# Mutating an antibody Fv against a bacterial YheU family protein

The surface this Fv covered on its target, a bacterial YheU family protein, ran from the N-terminus through the early helices and took in part of a later helix and nearby strands. It mixed hydrophobic patches with charged side chains. All structures and binding outcomes here are computed predictions, with no assay behind them.

Target: MIIPIDRLDSGTLVAIIDEFILREGTDYGLEECSHSQKVEQIQEQLKSGQLVIVFSEAYETVNIMLAEQFQQQSLEDSGEE

Starting Fv: VH: QVQLQQSGAEVMKPGASVKISCKGTGYTSTPYFMEWVKQRPGHGLERIGEIFSYKSYINYNEKFRGKATFTADKSSKTAYMQLSSLTSEDSAVYYCARYDISEPEYLYWGQGTSVTVSS VL: DVLMTQTPLSLPVSLGDQASISCRSSQSLIFFFGTNKLEWYLQKPGQSPKLLIYKASNRASGVPDRFSGSGSGTDFTLKISRVEAEDLGVYYCFQMLNSNHTFGGGTKLEIK

A model of the two together, with the target as the first chain:
């Protein structure tokens, strides 16, 4: 399920983003930015809807992913195109 | 209907530890914060901290860091708060409260657990 | 930390009166999308607190329309248009902007 960012407090949101940055490393093409600059960039992408926060009950995980990728995975799971 | 059932009243000696439980029933599987709140007799509400669902996202009010420890057990749907090194200042009613992330108006409080610290 | 200041501490009323309770935060509570991270609670004697208002102005489910919240940023008001006996108790504002959530000191609504 998607977690709306305005339902989180600022500290918890940053903690989720920090985990995402650690896990993804260089995968999103983040350049030589400070950690705080990476956090701000991800916050902007969450605010625009380019990124979404997804909670998986089955795995009890919180992930950040591209909204387009989440939508594509939902179509593939349902067998639709 | 969501319900939070807390463990019964405790009478404790100074220096002891106590563990308060908060068991949830009747709710759907959604992400939430479990908040812990203190209320001394004749005083207002004082927030102790929170735990996000059953994960390691734990945020303590700095005043309670080292005093309170949060844990949770997903299989029993029970959250716990342990208070250590009890003093008379710890005599209070303690509440758990559930904040459902997906539904802001689904906020539920436990009935409270009275802790009395006496010699 | 965000300090929450409530006024008055005690508000004596007659049944049917309008009541107004103020809450001021030490910093703006505006979050993403202009959302104010402020809640109002009522605690009746011997009971757990109950949510009245979330996001500064939205009534929780089952809360009568005589309750209204207003304000933005640092200044917030809870109004009760016609006080009933069931409205008596202590009112708290609560901020959820940062991870160190804080309550106001409370306002006791009581009969004159």
């Amino acid at each position: 399920m998607i977690i709306p960012i305005d339902r989180l407090d600022s500290g918890t949101l940053v903690a989720i983003i920090d985990e995402f940055i650690l896990r993804e490393g260089t995968d999103y093409g983040l350049e030589e930015c400070s950690h705080s600059q990476k956090v701000e960039q991800i916050q902007e992408q969450l605010k625009s809807g380019q990124l979404v926060i997804v909670f998986s009950e089955a795995y009890e995980t919180v992930n950040i992913m591209l909204a387009e990728q989440f939508q594509q995975q939902s179509l593939e799971d349902s067998g639709e195109e | 209907q969501v319900q939070l059932q807390q463990s019964g009243a405790e009478v404790m000696k100074p220096g002891a530890s106590v563990k308060i439980s908060c068991k949830g029933t009747g709710y759907t599987s959604t992400p939430y914060f479990m908040e812990w709140v203190k209320q001394r007799p004749g005083h207002g509400l004082e927030r102790i901290g929170e735990i996000f669902s059953y994960k390691s996202y734990i945020n303590y009010n700095e005043k309670f860091r080292g005093k309170a420890t949060f844990t949770a057990d997903k299989s029993s749907k029970t959250a716990y708060m342990q208070l250590s090194s009890l003093t008379s200042e710890d005599s209070a009613v303690y509440y758990c409260a559930r904040y459902d992330i997906s539904e802001p108006e689904y906020l539920y409080w436990g009935q409270g657990t009275s802790v009395t610290v006496s010699s | 930390d965000v300090l929450m200041t409530q006024t008055p501490l005690s508000l004596p009323v007659s049944l049917g009166d309008q009541a107004s309770i103020s809450c001021r935060s030490s910093q703006s509570l505006i979050f993403f999308f202009g959302t104010n991270k402020l809640e109002w609670y009522l605690q009746k004697p011997g009971q757990s607190p109950k949510l009245l208002i979330y996001k500064a102005s939205n009534r929780a489910s089952g809360v009568p329309d005589r309750f209204s919240g207003s304000g933005s940023g640092t200044d917030f008001t809870l109004k009760i248009s016609r006080v009933e006996a069931e409205d008596l108790g202590v009112y708290y504002c609560f901020q959820m902007l940062n991870s160190n959530h804080t309550f106001g000191g409370g306002t006791k609504l009581e009969i004159k």

Numbering is sequential along each chain. Antibody residues carry a VH or VL label, and unlabelled residues belong to the target. Each variant was compared with the parent sequence, meaning the best design up to that point.

## 1. VH K55H and VL K55R

VH K55 in CDR-H2 grazed E60, while VL K55 in CDR-L2 formed a salt bridge with D6. The substitutions sharply reduced predicted affinity. No reliable pose emerged, so it was unclear whether the mostly uncharged histidine or the bulkier arginine was responsible.

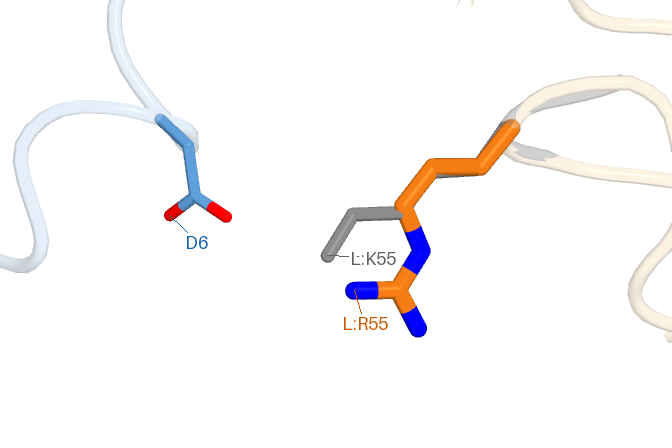
VL K55R near D6, overlaid on the parent pose, with the old side chain gray, the new one orange and target residues blue. Throughout, dashed lines are the polar contacts of just the one model drawn; only those that persist from model to model count as bonds in the text.

## 2. VH I101P and VL F31L

VH I101 in CDR-H3 made a backbone hydrogen bond to R7, and VL F31 in CDR-L1 lay against D6 and S10. Predicted affinity came out far behind the parent sequence. The binding mode was uncertain. Proline restricts the backbone and leucine lacks a flat ring, so either could have disturbed the fit.

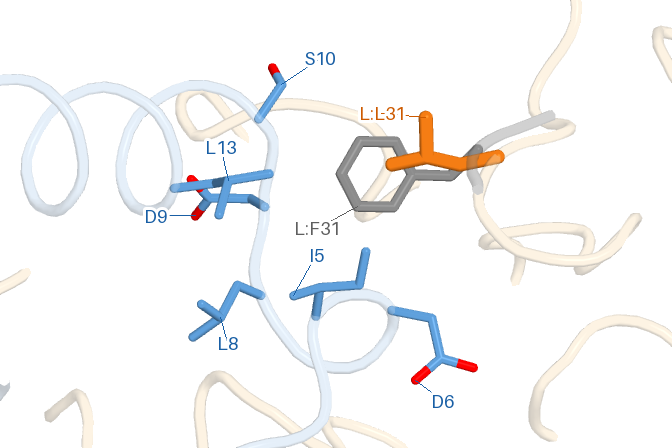
VL F31L near D6, D9 and S10, overlaid on the parent pose.

## 3. VH E103R and VL F31M

VH E103 in CDR-H3 only brushed R7, and VL F31 rested on D6 and S10. Together, the mutations appeared to strongly disfavor predicted binding, and the complex was poorly defined. A positive charge beside R7 and the missing ring were both plausible causes.

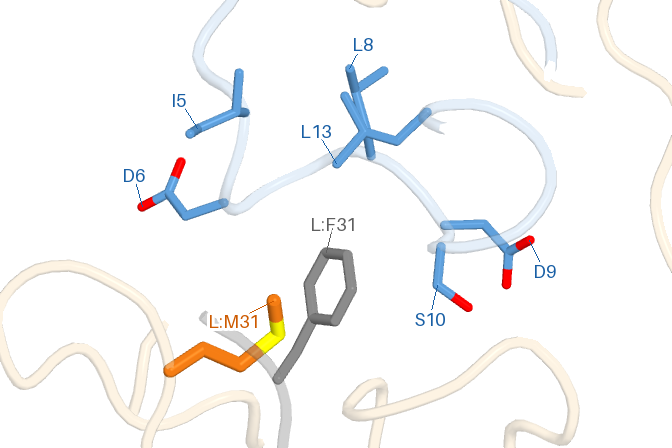
VL F31M beside D6, D9 and S10.

## 4. VL S99Y

VL S99 in CDR-L3 made glancing contact with D9 and G11. The tyrosine substitution greatly reduced modelled affinity. Without a dependable pose, my guess was that this spot had too little room for a ring.

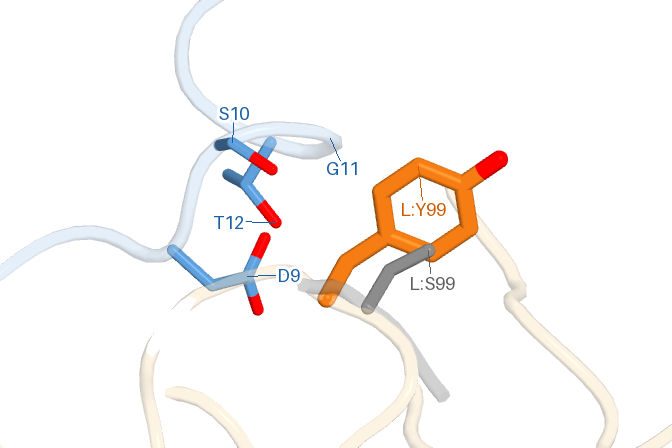
VL S99Y near D9 and G11, overlaid on the parent pose.

## 5. VH F52Y, VH D100A and VL F31L

VH F52 in CDR-H2 leaned on V62, VH D100 in CDR-H3 had a backbone hydrogen bond to R7, and VL F31 covered D6 and S10. Computed affinity fell well behind the parent sequence, with no clear docking arrangement. Replacing VL F31 had again accompanied a large loss, though always alongside other mutations.

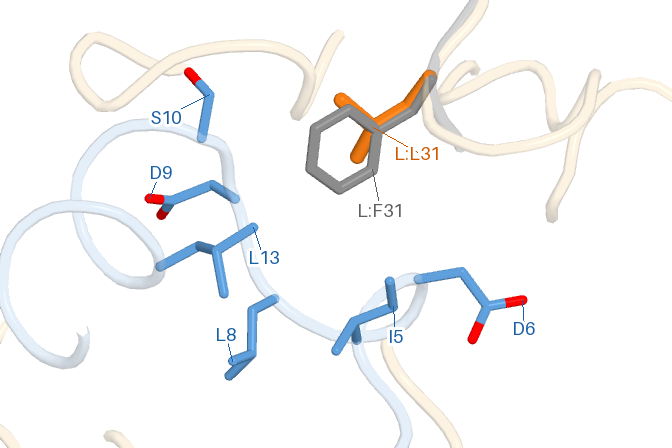
VL F31L among I5, D6, D9 and S10, overlaid on the parent pose.

## 6. VH Y57L and VH I101W

VH Y57 in CDR-H2 lay along A15, I16 and E19 and hydrogen-bonded to E19. VH I101 held R7 through a backbone hydrogen bond. The pair appeared to disfavor binding in the prediction, and the Fv could not be placed with confidence. Tryptophan may have crowded CDR-H3, but the two effects could not be separated.

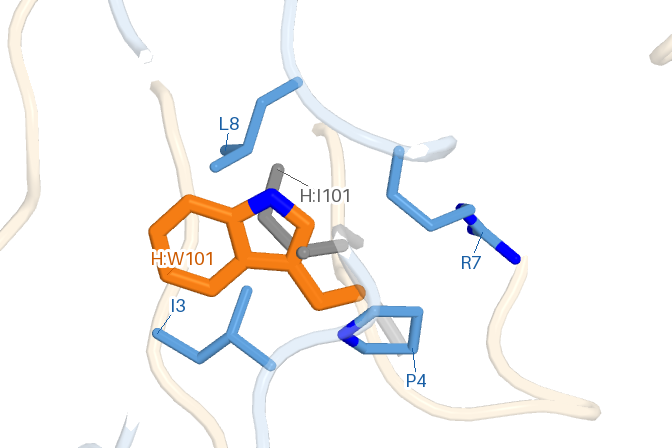
VH I101W beside I3, P4, R7 and L8.

## 7. VH P104F

VH P104 in CDR-H3 sat against R7. The substitution reduced predicted affinity and left the pose unresolved. Proline's compactness and rigidity may have helped shape the loop around that arginine.

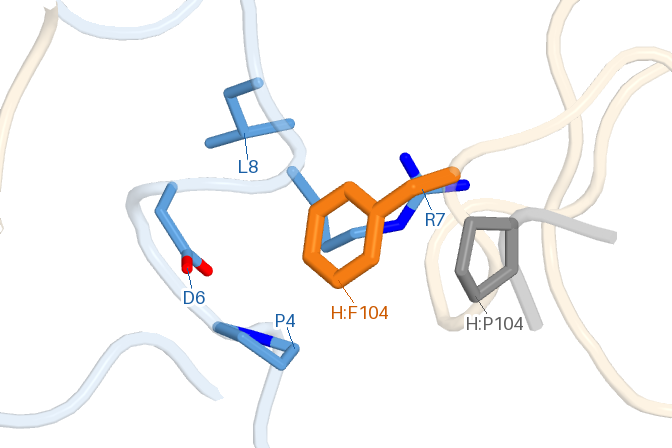
VH P104F near R7, overlaid on the parent pose.

## 8. VL N98G

VL N98 in CDR-L3 lightly touched D9 and S10. The variant's expected affinity came out behind the parent sequence. No trustworthy structure resulted, and such faint contacts did not explain the loss. The asparagine may have supported the loop's conformation.

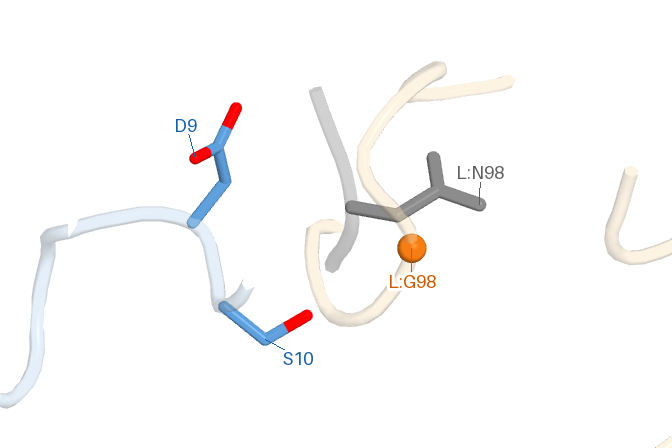
VL N98G next to D9 and S10.

## 9. VH S29G, VH T30D and VL T35I

In CDR-H1, VH S29 contacted E57 and VH T30 skimmed M1. VL T35 in CDR-L1 just reached D6. As a set, the mutations appeared to weigh heavily against predicted binding, and no firm pose was found. Added flexibility, a new negative charge near acidic residues, or a lost hydroxyl beside D6 could each have contributed.

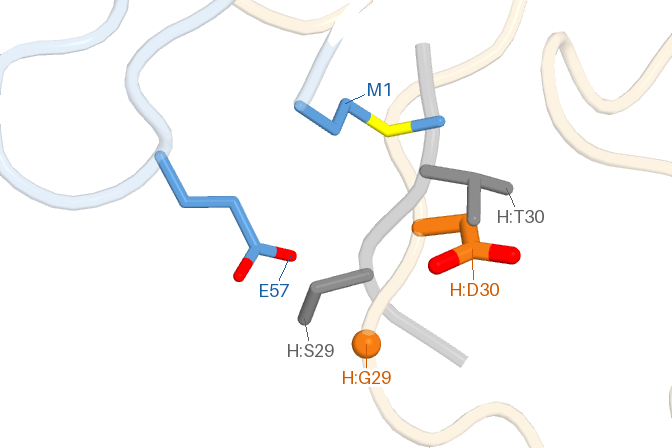
VH S29G and VH T30D near M1 and E57, overlaid on the parent pose.

## 10. VH P31Y

VH P31 in CDR-H1 nestled against the hydrophobic patch of M1, I3 and F55. The substitution cut predicted affinity steeply. The pose was unreliable, but tyrosine was plausibly too large here, or CDR-H1 depended on proline's constraint.

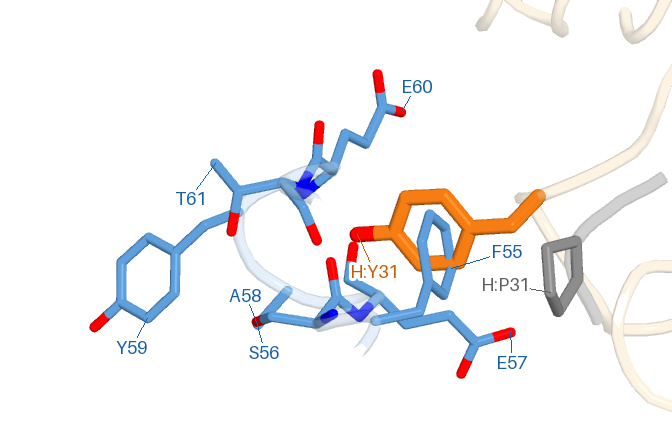
VH P31Y near F55, E57 and E60, overlaid on the parent pose.

## 11. VH P104Y and VL S99H

VH P104 rested on R7, and VL S99 sat at the edge of D9 and G11. Modelled affinity trailed the parent sequence by a wide margin, without a settled binding mode. This agreed with variants 4 and 7, suggesting that neither position suited an aromatic ring.

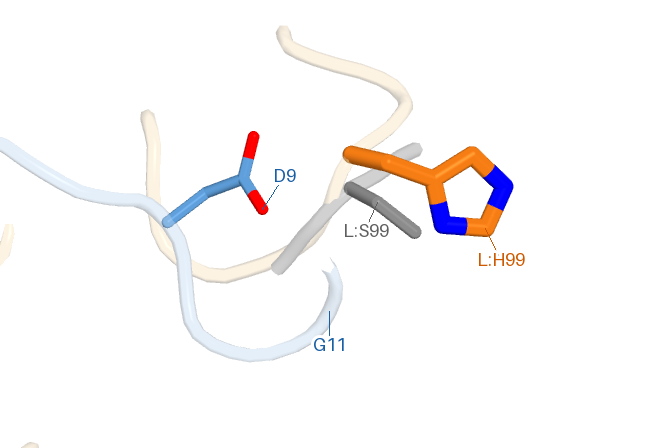
VL S99H beside D9 and G11.

## 12. VH S29R, VH I101P and VL N98A

VH S29 touched E57, VH I101 made its backbone hydrogen bond to R7, and VL N98 grazed D9 and S10. The combination appeared to strongly disfavor computed binding. No convincing pose showed whether arginine reached E57, and any benefit could have been masked by the other mutations.

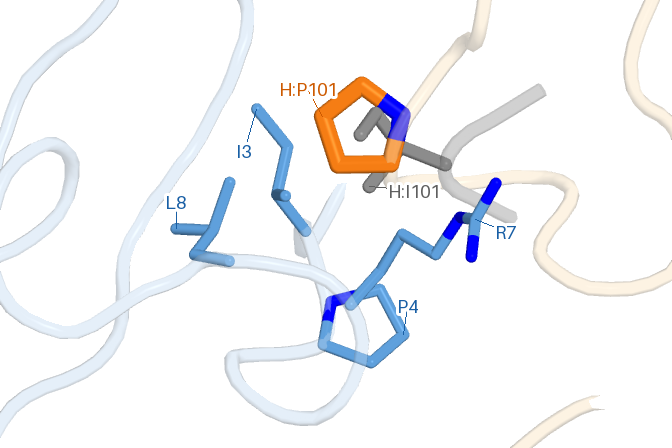
VH I101P beside P4, R7 and L8.

## 13. VH S102I

VH S102 in CDR-H3 had only marginal contact with M1. The substitution enhanced predicted affinity, and this variant became the parent sequence.

The isoleucine packed against M1, I3 and F55 and made a backbone hydrogen bond to R7. A branched hydrocarbon probably buried this greasy patch better than a small polar serine could. Elsewhere, VH Y54 gained T61 and V62 and VH Y106 reached R7, while VH P31 gave up M1 and I3 and VH F52 left V62.

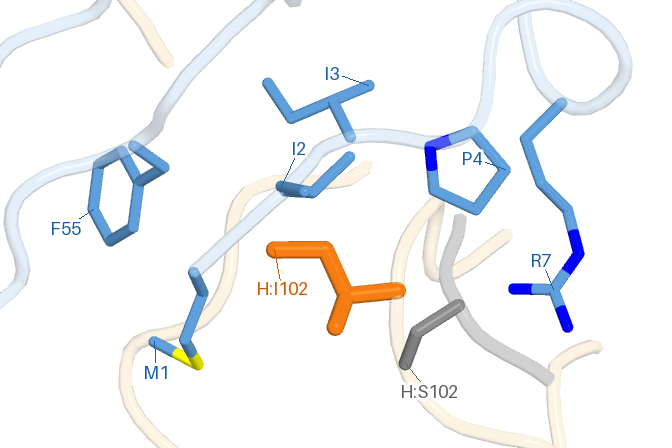
VH S102I with M1, I3, R7 and F55.

## 14. VH Y57L and VL F32Y

VH Y57 now touched A15 and hydrogen-bonded to E19. VL F32 in CDR-L1 lay among I5, L13, Q43, L46 and K47. Predicted affinity came out ahead of the parent sequence, and both mutations were kept.

VH L57 only skimmed A15, but VH Y54 took over the hydrogen bond to E19 while leaving E60. VL Y32 retained I5, L13 and K47, and VH I102 lost its hydrogen bond to R7. These contacts did not clearly explain the gain. VH Y57L had also been in variant 6, so its effect may have depended on context, or VH I101W may have caused that loss.

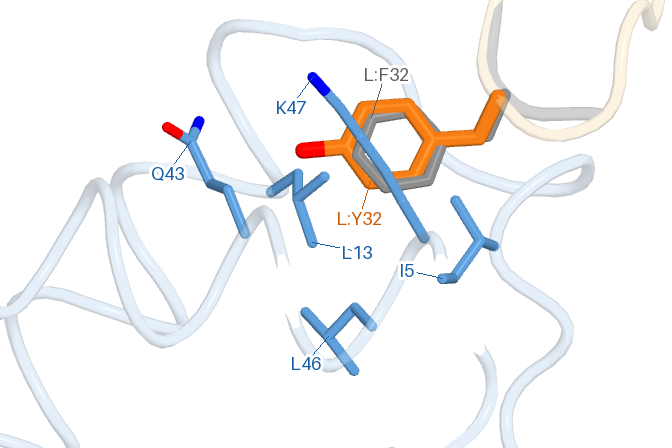
VL F32Y among I5, L13, Q43, L46 and K47.

## 15. VH I102S, VL Y32F and VL M96K

VH I102 covered M1, I3 and F55, VL Y32 contacted I5, L13 and K47, and VL M96 in CDR-L3 brushed L8 and D9. Taken together, the mutations appeared to strongly disfavor predicted binding.

VH S102 kept only M1, whereas VL F32 touched the same residues as the tyrosine. VL K96 grazed D9 without forming a salt bridge. Uncovering I3 and F55 probably contributed, consistent with variant 13, though the lysine could have added to the loss.

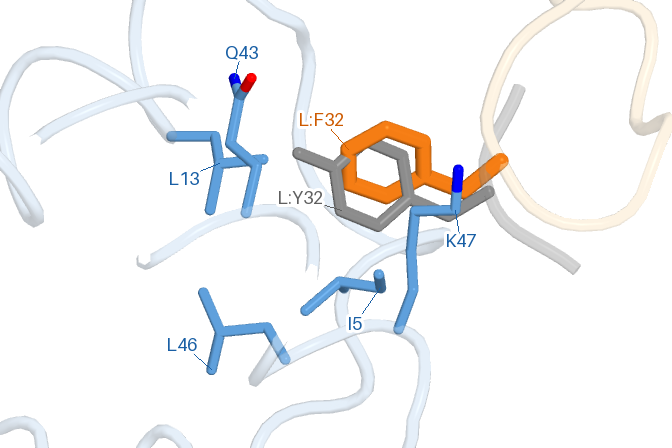
VL Y32F beside I5, L13 and K47.

## 16. VH S53P, VH L57I and VH N59L

In CDR-H2, VH S53 and VH N59 had no persistent target contact, and VH L57 just reached A15. The substitutions enhanced modelled affinity, and all three entered the parent sequence.

VH I57 settled against A15 and I16, and VH L59 against G11 and T12. VH P53 stayed off the target but may have stiffened the loop. VH F52 regained V62, while VH Y54 lost E19. Better nonpolar coverage of the helix was a reasonable explanation, though no mutation was tested alone.

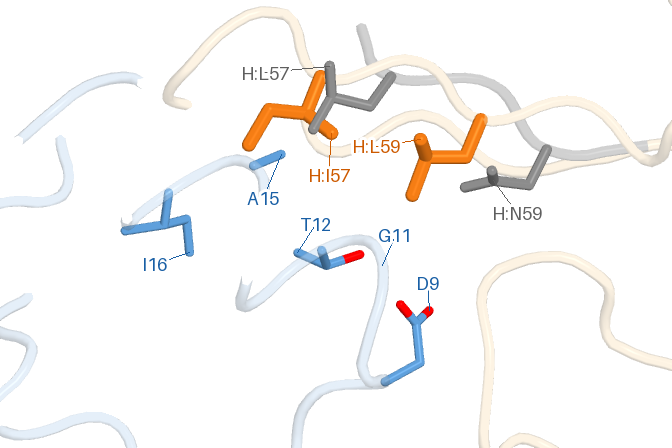
VH L57I and VH N59L along G11, T12, A15 and I16.

## 17. VL N98D and VL H101P

In CDR-L3, VL N98 lightly touched D9, S10 and G11, while VL H101 rested on D9 and hydrogen-bonded to it. Expected affinity came out behind the parent sequence.

VL D98 kept the same faint contacts, but VL P101 no longer engaged the target, and VL F31 also lost D9. That aspartate had lost a hydrogen-bond partner and gained a negative neighbor, either of which could have been costly.

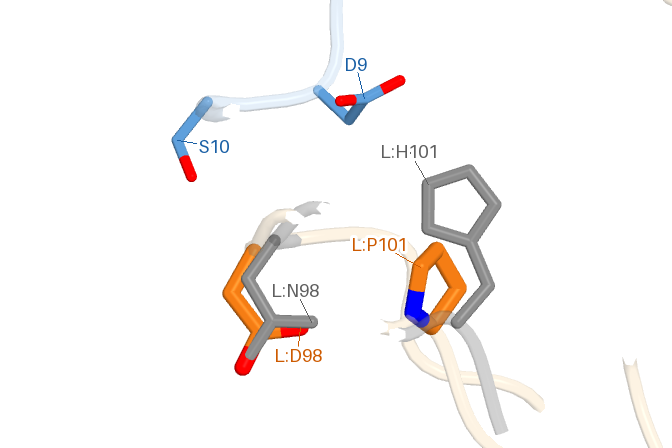
VL N98D and VL H101P near D9 and S10.

## 18. VL Y32S and VL L97G

VL Y32 lay against I5, L13 and K47. VL L97 in CDR-L3 hydrogen-bonded through its backbone to S10. The pair appeared to disfavor predicted binding.

VL S32 merely grazed K47, and VL G97 lost steady contact. Serine was probably too small to cover I5 and L13, and glycine may have loosened the backbone facing S10. A new hydrogen bond from VL S99 to the G11 backbone apparently did not compensate.

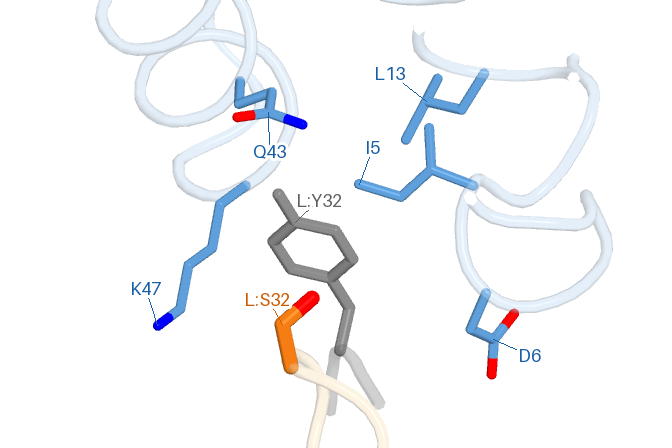
VL Y32S with I5, L13 and K47.

## What this target wants from a binder

The best design was variant 16, carrying VH S53P, Y57I, N59L and S102I plus VL F32Y. It was predicted to bind far better than the starting Fv, with moderate confidence in the interface.

Final Fv: VH: QVQLQQSGAEVMKPGASVKISCKGTGYTSTPYFMEWVKQRPGHGLERIGEIFPYKSIILYNEKFRGKATFTADKSSKTAYMQLSSLTSEDSAVYYCARYDIIEPEYLYWGQGTSVTVSS VL: DVLMTQTPLSLPVSLGDQASISCRSSQSLIFYFGTNKLEWYLQKPGQSPKLLIYKASNRASGVPDRFSGSGSGTDFTLKISRVEAEDLGVYYCFQMLNSNHTFGGGTKLEIK

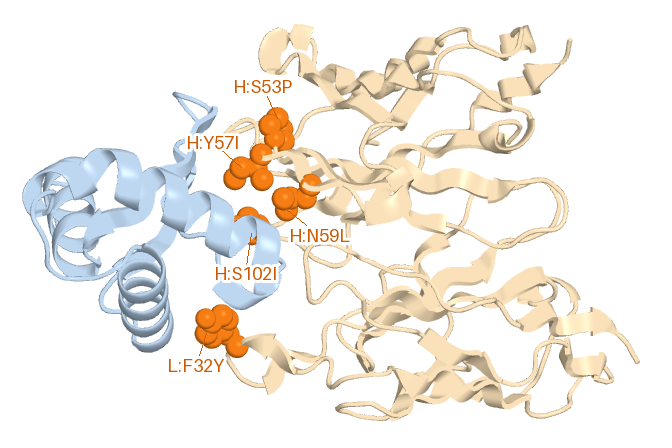
The final complex, with the target pale blue, the Fv pale orange and side chains that differ from the start as orange spheres.

The predictions favored aliphatic side chains on the target's nonpolar surfaces. The clearest case was isoleucine at VH 102 against M1 and I3, the only gain traced to a single mutation. VH I57 and VH L59 along G11 to I16 were favored as a group with VH P53. Aromatic rings at VL 31 to 33 covered the region around I5, D6, L13 and K47.

The stretch from D6 to S10 called for hydrogen-bond partners. The final model paired VH D100 and VH I101 with R7, VL K37 with the D6 and L8 backbone, VL H101 with D9, and VL L97 with S10. Farther along, VH K55 formed a salt bridge with E19.

The predictions argued against aromatic replacements for VH P31, VH P104 and VL S99, and against glycine at VL 98. On weaker evidence from combined mutations, they also favored keeping VH I101, VL F31, VL L97 and VL H101, retaining a ring at VL 32, and adding no negative charge beside D9.